The starting design was a nanobody modeled against the CRISPR-associated endoribonuclease Cas2, lying across a helix and a neighboring strand of the target. Every binding effect described here is a prediction drawn from computed structures, and nothing was measured.

Target sequence: MAYLVDYDIADPKRLRKVAWACEDFGLRKQYSVFFCRLSATDLVRLRSRLYDIVDLDRDQVLFRATLQAVRGPDQGNRAADRAA

Starting nanobody: QVQLVESGGGSVQAGGSLRLSCAASGTVSSIFIMGWFRQAPGKEREGVAALITRDGRTYYADSVKGRFTVSLDNAKNTVYLQMNSLKPEDTALYYCAATLGLPRRRFSESQFNYWGQGTQVTVSA

Backbone model:
């Protein structure tokens, strides 16, 4: 399933950790938005890592299911990353 | 995806109790937080209570703390809202909601992916 992962993190250190975790699962589309194609297992893994990082008093992470193809509005992809 | 069905609403006198249920079906393993919102006539929908499915942590609006209890039956994928010491101001449509993500503790409805149709709770003086 394809997801947009959209986060709002108040602390710069936590923000970097969140972004680094998302990079293992998908491709950045905007400053705080990743496009991730996640199995049910991958969703649980990513969310578990993010839960250990964030402060829910100040931070949020939204997962929105989408039908948009991986090659849609962003051509920065893992294949290009791996080949580089 | 996820479907949510509420039940247990009704009419009760002030001081009484009601127990709401919300049964989840579909891809329920993907749910991280289940919760309850309510909307009184002419008011905006507000968060009431929520439960993190992984560790059982709960959160409550200040207006219901000590009176309402949210709980989860994992075997049935059902969340409950036990409402005690009900007051007329608790009268509202109560909605079950679920999210895949990590909403802020003082969460808004925009942070939730899935919603039920609502169940009416009416508390008479």
């Amino acid at each position: 399933m394809a997801y947009l992962v959209d986060y709002d993190i108040a602390d710069p250190k936590r923000l970097r950790k969140v972004a680094w975790a998302c990079e293992d699962f998908g491709l950045r589309k905007q400053y705080s938005v990743f496009f991730c194609r996640l199995s049910a297992t991958d969703l649980v893994r990513l969310r578990s890592r993010l839960y250990d990082i964030v402060d829910l008093d100040r931070d949020q992470v939204l997962f929105r299911a989408t039908l948009q193809a991986v090659r849609g509005p962003d051509q920065g992809n893992r294949a290009a990353d791996r080949a580089a | 995806q996820v479907q949510l069905v509420e039940s247990g609403g009704g009419s009760v006198q002030a001081g009484g109790s009601l127990r709401l249920s919300c049964a989840a079906s579909g891809t329920v393993s993907s749910i991280f937080i289940m919760g309850w919102f309510r909307q009184a006539p002419g008011k905006e929908r507000e968060g009431v209570a929520a439960l993190i499915t992984r560790d059982g942590r709960t959160y409550y609006a200040d207006s219901v703390k000590g009176r309402f209890t949210v709980s989860l039956d994992n075997a049935k994928n059902t969340v409950y809202l036990q409402m005690n010491s009900l007051k007329p101001e608790d009268t509202a449509l109560y909605y079950c909601a679920a999210t895949l993500g990590l909403p802020r503790r003082r969460f808004s409805e925009s942070q939730f992916n899935y919603w039920g149709q609502g169940t009416q709770v009416t508390v008479s003086a």

Residues are numbered sequentially along each chain, not by an antibody scheme. The binder's CDR1 and CDR2 met the helix, with Phe32 against target Arg47 and Tyr51, and Ile52, Asp55 and Arg57 gathered around that tyrosine. In CDR3, Leu102 lay between helix and strand and paired its backbone with target Val61, while Arg104 and Arg105 formed salt bridges with target Asp8 and Asp57, respectively. Each variant was built on the best design so far, the incumbent, and compared with it.

The first variant replaced serine 29 with threonine, tyrosine 59 with asparagine and leucine 102 with phenylalanine, and the predicted change in binding was a decrease. Phe102 kept the leucine's contacts in CDR3 and also reached target Val54 and Leu56, but binder Ile52 left target Tyr51. The other two positions had only grazed the target. The larger ring may have crowded the site, though its effect was not isolated.

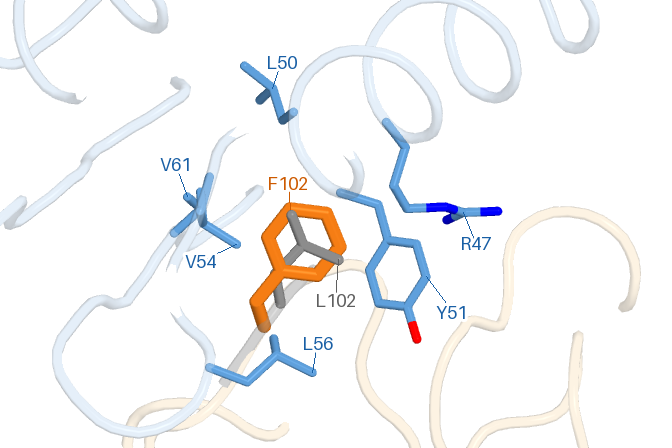
Leucine 102 to phenylalanine, with the old side chain gray, the new one orange, and target Arg47, Leu50, Tyr51, Val54, Leu56 and Val61 blue. Only one of the repeated predictions is pictured each time, with dashes for its possible hydrogen bonds; some don't hold up in repeat predictions, and the text doesn't count them.

With phenylalanine 32 to leucine, tyrosine 59 to phenylalanine and proline 103 to leucine, the binder's modeled hold loosened sharply. Leu32 in CDR1 no longer reached target Tyr51, and Leu103, like the proline, only brushed the target. Hydrogen bonds from binder Arg54 to target Ser48 and binder Arg104 to target Gln60 also disappeared, so the losses were spread over all three loops.

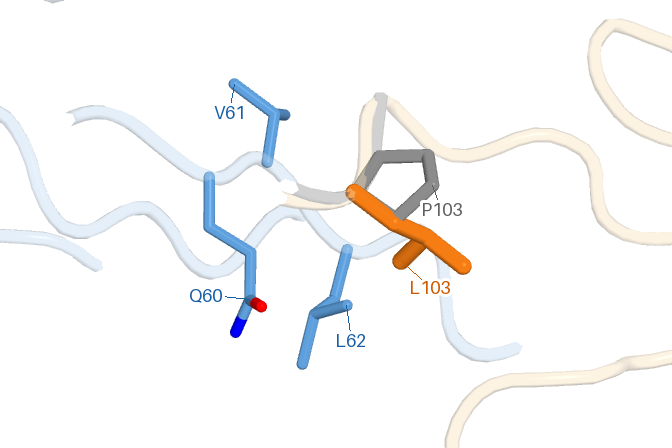
Proline 103 to leucine beside target Gln60, Val61 and Leu62.

The binder with leucine 100 to alanine, glycine 101 to serine and asparagine 113 to aspartate, all in CDR3, was predicted to outbind the incumbent, and took its place. Ala100 gave up packing against target Tyr3 and Phe63 but kept its backbone bond to Arg47. Ser101 settled against target Leu62 and hydrogen-bonded to the backbone of Phe63, a role that binder position 113 relinquished. A small polar side chain plausibly suited this strand edge, although the credit belonged to the set.

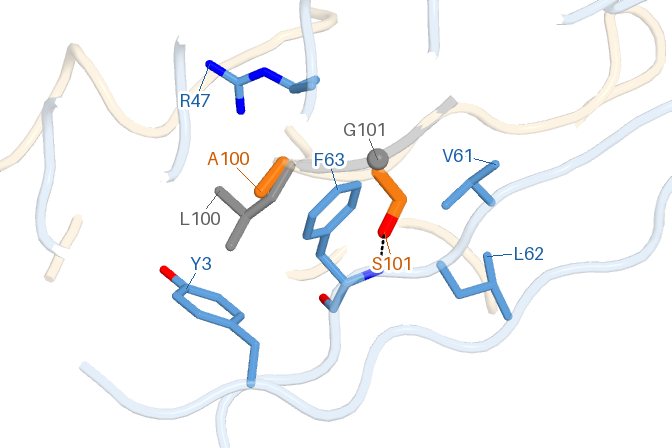
Leucine 100 to alanine and glycine 101 to serine near target Tyr3, Arg47, Val61, Leu62 and Phe63.

Once phenylalanine 32 was replaced with serine, computed affinity was about the same, and the incumbent stayed. The serine still touched target Arg47 but lost Tyr51, suggesting that the aromatic contact was dispensable in this setting.

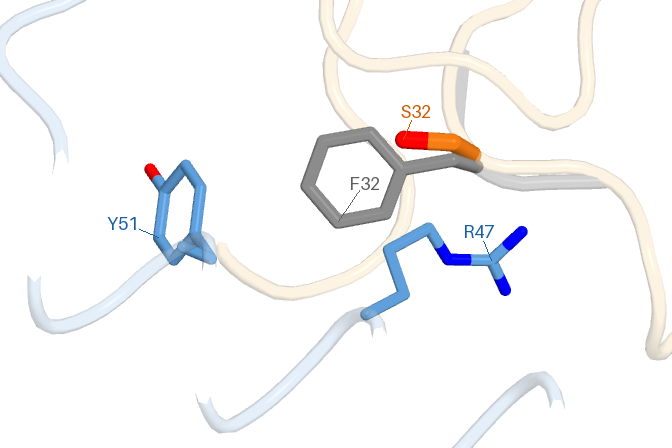
Phenylalanine 32 to serine beside target Arg47 and Tyr51.

When arginine 105 to isoleucine was introduced, predicted binding stayed about level, and the arginine was retained. Ile105 kept the backbone pairing with target Leu56 and traded the salt bridge to Asp57 for packing against that leucine. Either the new contact compensated or the bridge had contributed little.

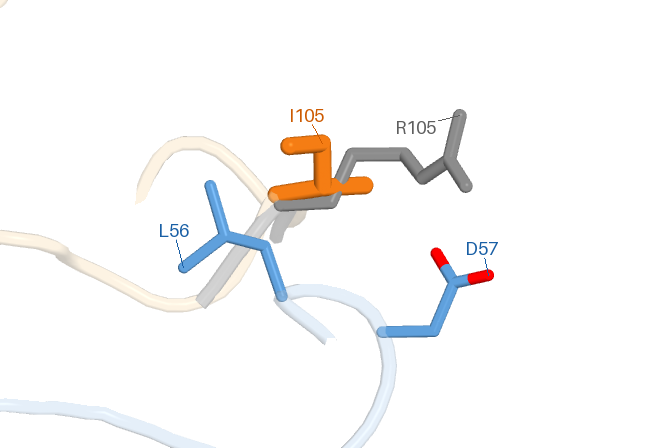
Arginine 105 to isoleucine beside target Leu56 and Asp57.

For serine 101 to methionine, arginine 104 to asparagine and glutamine 111 to leucine, the predicted change was a large decrease, with no reliable binding pose. Arg104 had stretched along target Arg58, Asp59 and Gln60 and paired with Asp8, which a short, neutral asparagine could hardly reproduce. Methionine also removed the hydroxyl at 101, and leucine the amide that had bonded to target Gln60, so the cause remained open.

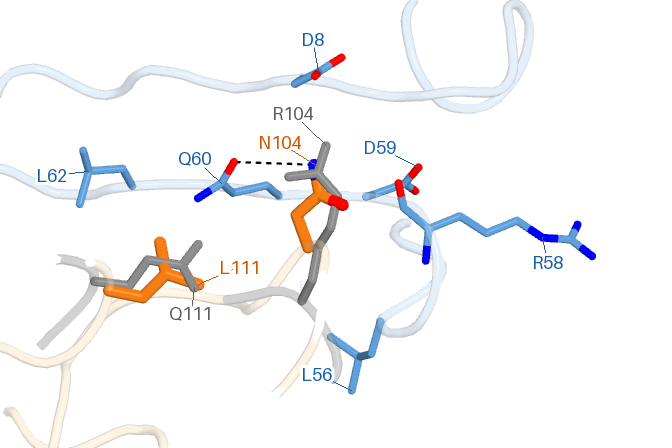
Arginine 104 to asparagine and glutamine 111 to leucine near target Asp8, Arg58, Asp59, Gln60 and Leu62.

With isoleucine 33 to valine, the modeled hold tightened, and this variant became the incumbent. Neither residue made lasting contact with the target, so the contacts did not explain the gain. The smaller side chain may have helped CDR1 settle against the rest of the nanobody.

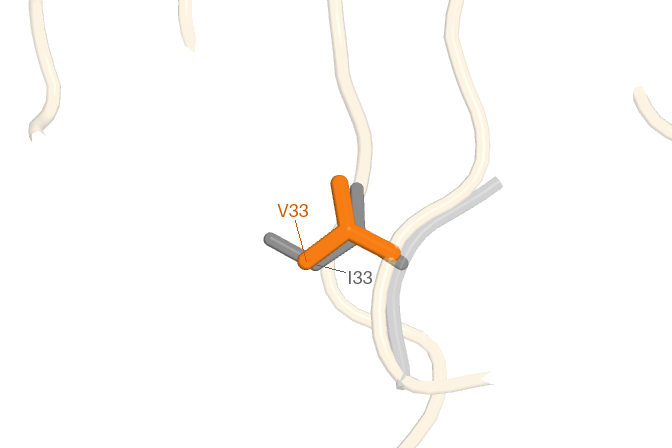
Isoleucine 33 to valine, with no target residue near enough to be drawn.

The binder with serine 30 to phenylalanine, alanine 100 to proline and arginine 105 to asparagine was predicted to fall far short of the incumbent. Positions 30 and 100 both lost their backbone bonds to target Arg47 and instead touched Leu43, farther along the helix. Asn105 made no lasting contact, and binder Leu102 slipped off target Arg47 and Leu50. The new hydrophobic contacts apparently came at the cost of the original seating.

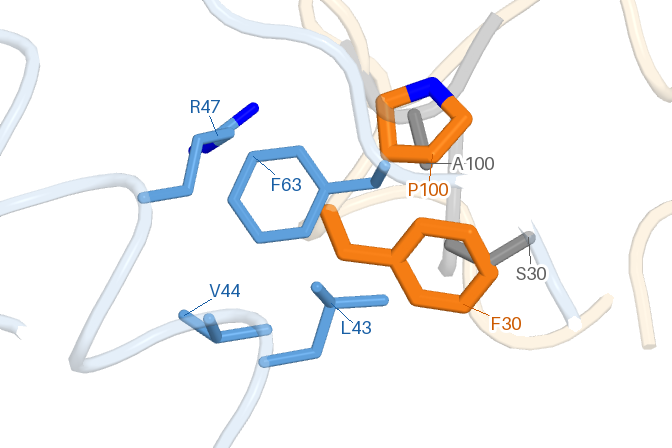
Serine 30 to phenylalanine and alanine 100 to proline near target Leu43, Val44, Arg47 and Phe63.

Once leucine 102 was replaced with asparagine, computed affinity was much lower. The backbone pairing with target Val61 survived, and the amide found hydrogen bonds to the backbone of Leu56 and Asp59, but packing against Arg47, Leu50, Tyr51 and Val61 vanished. This lone replacement suggested that polar bonds could not substitute for a hydrophobic side chain filling the space between helix and strand.

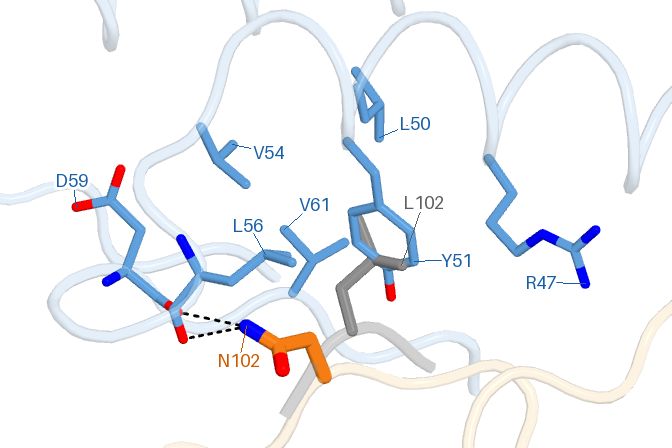
Leucine 102 to asparagine among target Arg47, Leu50, Tyr51, Leu56, Asp59 and Val61.

When tyrosine 59 to isoleucine, serine 101 to valine and arginine 104 to leucine were introduced, predicted binding weakened greatly, and no dependable pose emerged. Tyr59 in CDR2 had only skimmed target Leu56. The likelier causes lay in CDR3, where nonpolar side chains could neither bond to the backbone of target Phe63 nor pair with Asp8.

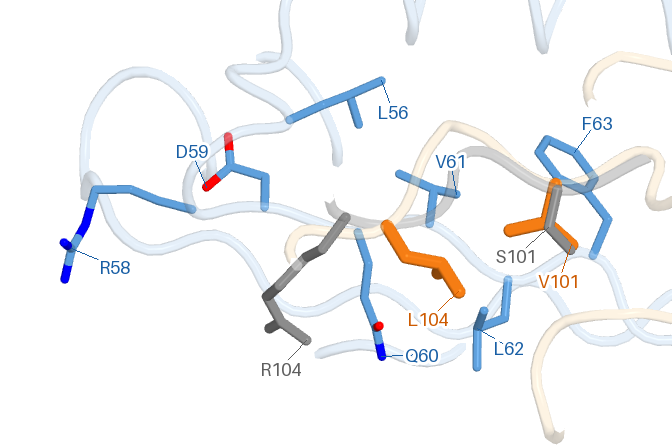
Arginine 104 to leucine and serine 101 to valine, with the variant laid onto the earlier design's pose, near target Arg58, Asp59, Gln60, Leu62 and Phe63.

For serine 101 to glutamate alone, the predicted change was a steep decrease, and the model could not place the binder with confidence. The serine had fitted closely against target Leu62 and the backbone of Phe63. A longer, charged side chain probably lacked room there and would have been costly to bury.

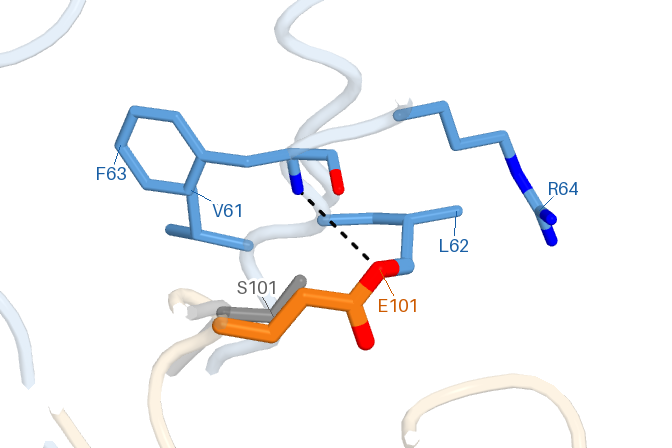
Serine 101 to glutamate beside target Val61, Leu62, Phe63 and Arg64.

With phenylalanine 32 to tryptophan, arginine 54 to methionine and arginine 104 to leucine, the modeled hold loosened drastically, leaving no trustworthy pose. In the incumbent, Arg54 of CDR2 had bonded to target Ser48, rested on Tyr51 and formed a salt bridge with Asp52. The variant thus removed the positive partners of both target Asp52 and Asp8 while enlarging the ring beside the helix, and any of these could have mattered.

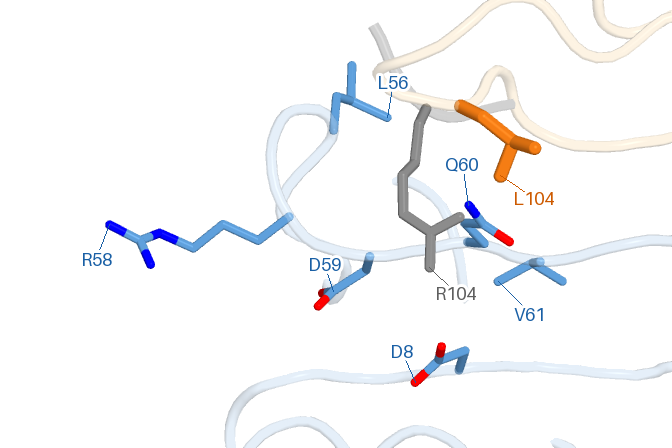
Arginine 104 to leucine near target Asp8, Arg58, Asp59 and Gln60.

The binder with phenylalanine 32 to isoleucine was predicted to underperform the incumbent by a wide margin. Ile32 kept target Arg47 and lost Tyr51, just as the tolerated serine had, so the contacts did not account for the result. Its branched shape may have fitted CDR1 poorly, particularly now that valine occupied position 33.

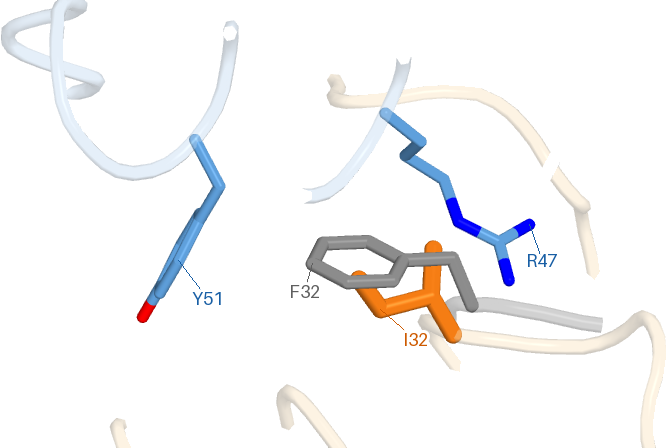
Phenylalanine 32 to isoleucine beside target Arg47 and Tyr51.

Once isoleucine 52 to threonine, aspartate 55 to tryptophan and serine 110 to alanine were in the sequence, computed affinity was far lower and the pose uncertain. Ile52 and Asp55 had both rested against target Tyr51, the aspartate also hydrogen-bonding to it, and a bulky indole may have disrupted that arrangement. Ser110 had bonded to target Arg64 through its backbone, which alanine could in principle still do.

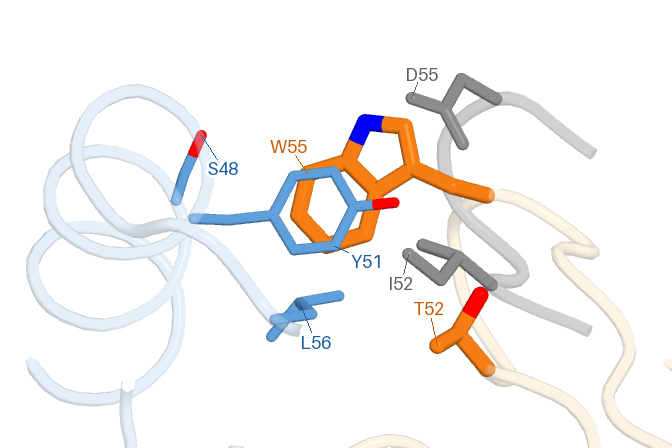
Aspartate 55 to tryptophan and isoleucine 52 to threonine near target Ser48, Tyr51 and Leu56.

When serine 30 to alanine, serine 101 to phenylalanine and serine 110 to tyrosine were introduced, predicted binding weakened markedly. Ala30 preserved the backbone bond to target Arg47, whereas Tyr110 lost touch with Arg64. Phe101 reached target Tyr3, Leu43 and Phe63, but binder Leu102 lost its pairing with target Val61 and binder Arg104 its bridge to target Asp8. The added bulk may have levered CDR3 off the strand.

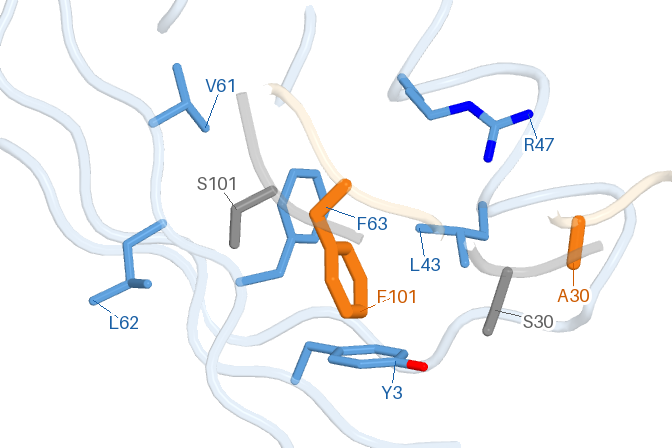
Serine 101 to phenylalanine and serine 30 to alanine near target Tyr3, Leu43, Arg47 and Phe63.

For serine 101 to glycine, glutamine 111 to aspartate and aspartate 113 to asparagine, the predicted change was a large decrease. Positions 101 and 113 had returned to their starting residues, yet neither bonded to the backbone of target Phe63. Asp111 only grazed target Gln60 and Leu62, and binder Arg104 lost a hydrogen bond to that glutamine. Thinner coverage of the strand was the likely cost.

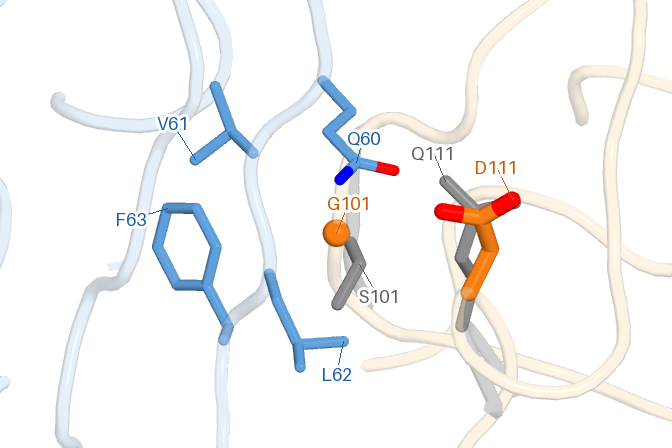
Serine 101 to glycine and glutamine 111 to aspartate along target Gln60, Val61, Leu62 and Phe63.

With proline 103 to isoleucine, arginine 105 to asparagine and glutamine 111 to leucine, the modeled hold tightened, making this the incumbent. Leu111 gave up the hydrogen bond to target Gln60 but kept a hydrophobic contact with Leu62. Ile103 remained peripheral, and Asn105 lost the bonds to target Leu56 and Asp57. Binder Phe32 gained target Leu56, while binder Ile52 and Leu102 left target Tyr51. These shifts did not clearly explain the gain, but Asn105 and Leu111, both present in earlier unfavorable variants, were evidently acceptable in this combination.

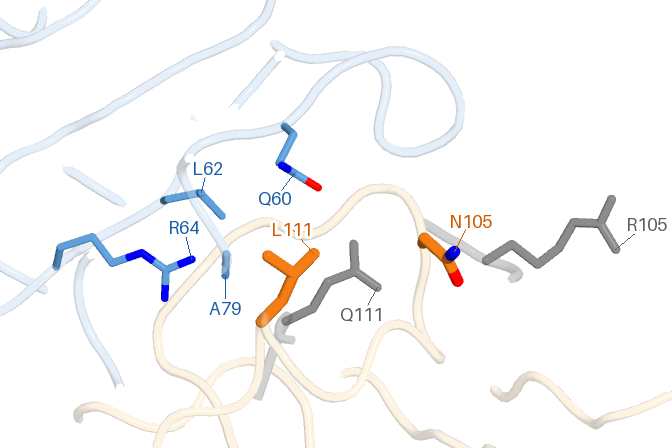
Glutamine 111 to leucine and arginine 105 to asparagine, with the old binder laid onto the new pose, near target Gln60, Leu62, Arg64 and Ala79.

The binder with isoleucine 31 to valine, arginine 54 to lysine and leucine 102 to threonine was predicted to trail the incumbent badly. Val31 only brushed target Arg47, as before. Lys54 stayed on target Tyr51 but lost Ser48 and Asp52 despite keeping the charge. Thr102 held the backbone pairing with target Val61 but no longer packed against it or Leu50, echoing the asparagine at this position.

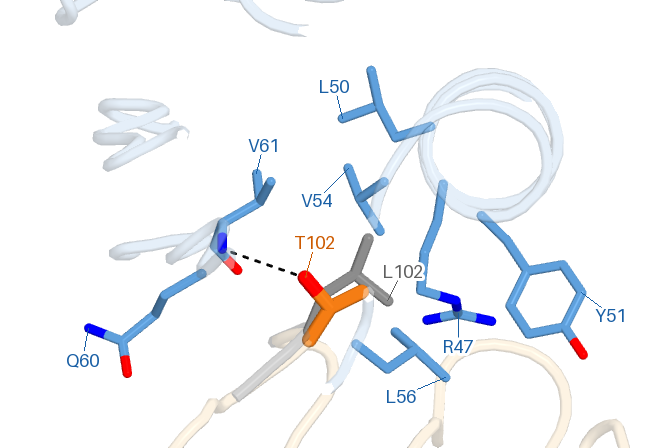
Leucine 102 to threonine among target Arg47, Leu50, Tyr51, Leu56 and Val61.

The best design overall carried valine 33, alanine 100, serine 101, isoleucine 103, asparagine 105, leucine 111 and aspartate 113. It was predicted to bind far better than the start, with a confidently modeled interface.

Final nanobody: QVQLVESGGGSVQAGGSLRLSCAASGTVSSIFVMGWFRQAPGKEREGVAALITRDGRTYYADSVKGRFTVSLDNAKNTVYLQMNSLKPEDTALYYCAATASLIRNRFSESLFDYWGQGTQVTVSA

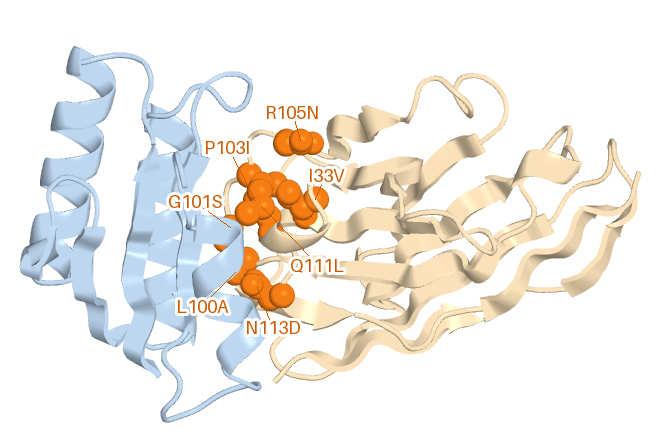
The whole final complex, with the target pale blue, the binder pale orange and the side chains that differ from the start as orange spheres.

The predictions favored a binder that spanned the target's helix and strand, with CDR3 seated closely between them. Position 102 did best as leucine, packed against target Arg47, Leu50 and Val61 and paired with the Val61 backbone. Position 101 did best as a small hydrogen-bonding serine beside target Leu62 and Phe63. Arginines at 104 and 54 were favored opposite target Asp8 and Asp52, though neither was ever replaced alone.

Around that core, the favored arrangement had the binder backbone at 29, 30 and 100 bonded to target Arg47, Asp55 bonded to target Tyr51, and leucine at 111 against target Leu62. Position 105 tolerated losing its charge, and in the final design binder Arg106 engaged target Leu56 and Asp57. The predictions argued against polar residues at 102, bulky or charged ones at 101, isoleucine at 32, and hydrophobic additions that gained new contacts while disturbing the bonds to target Arg47 and Val61.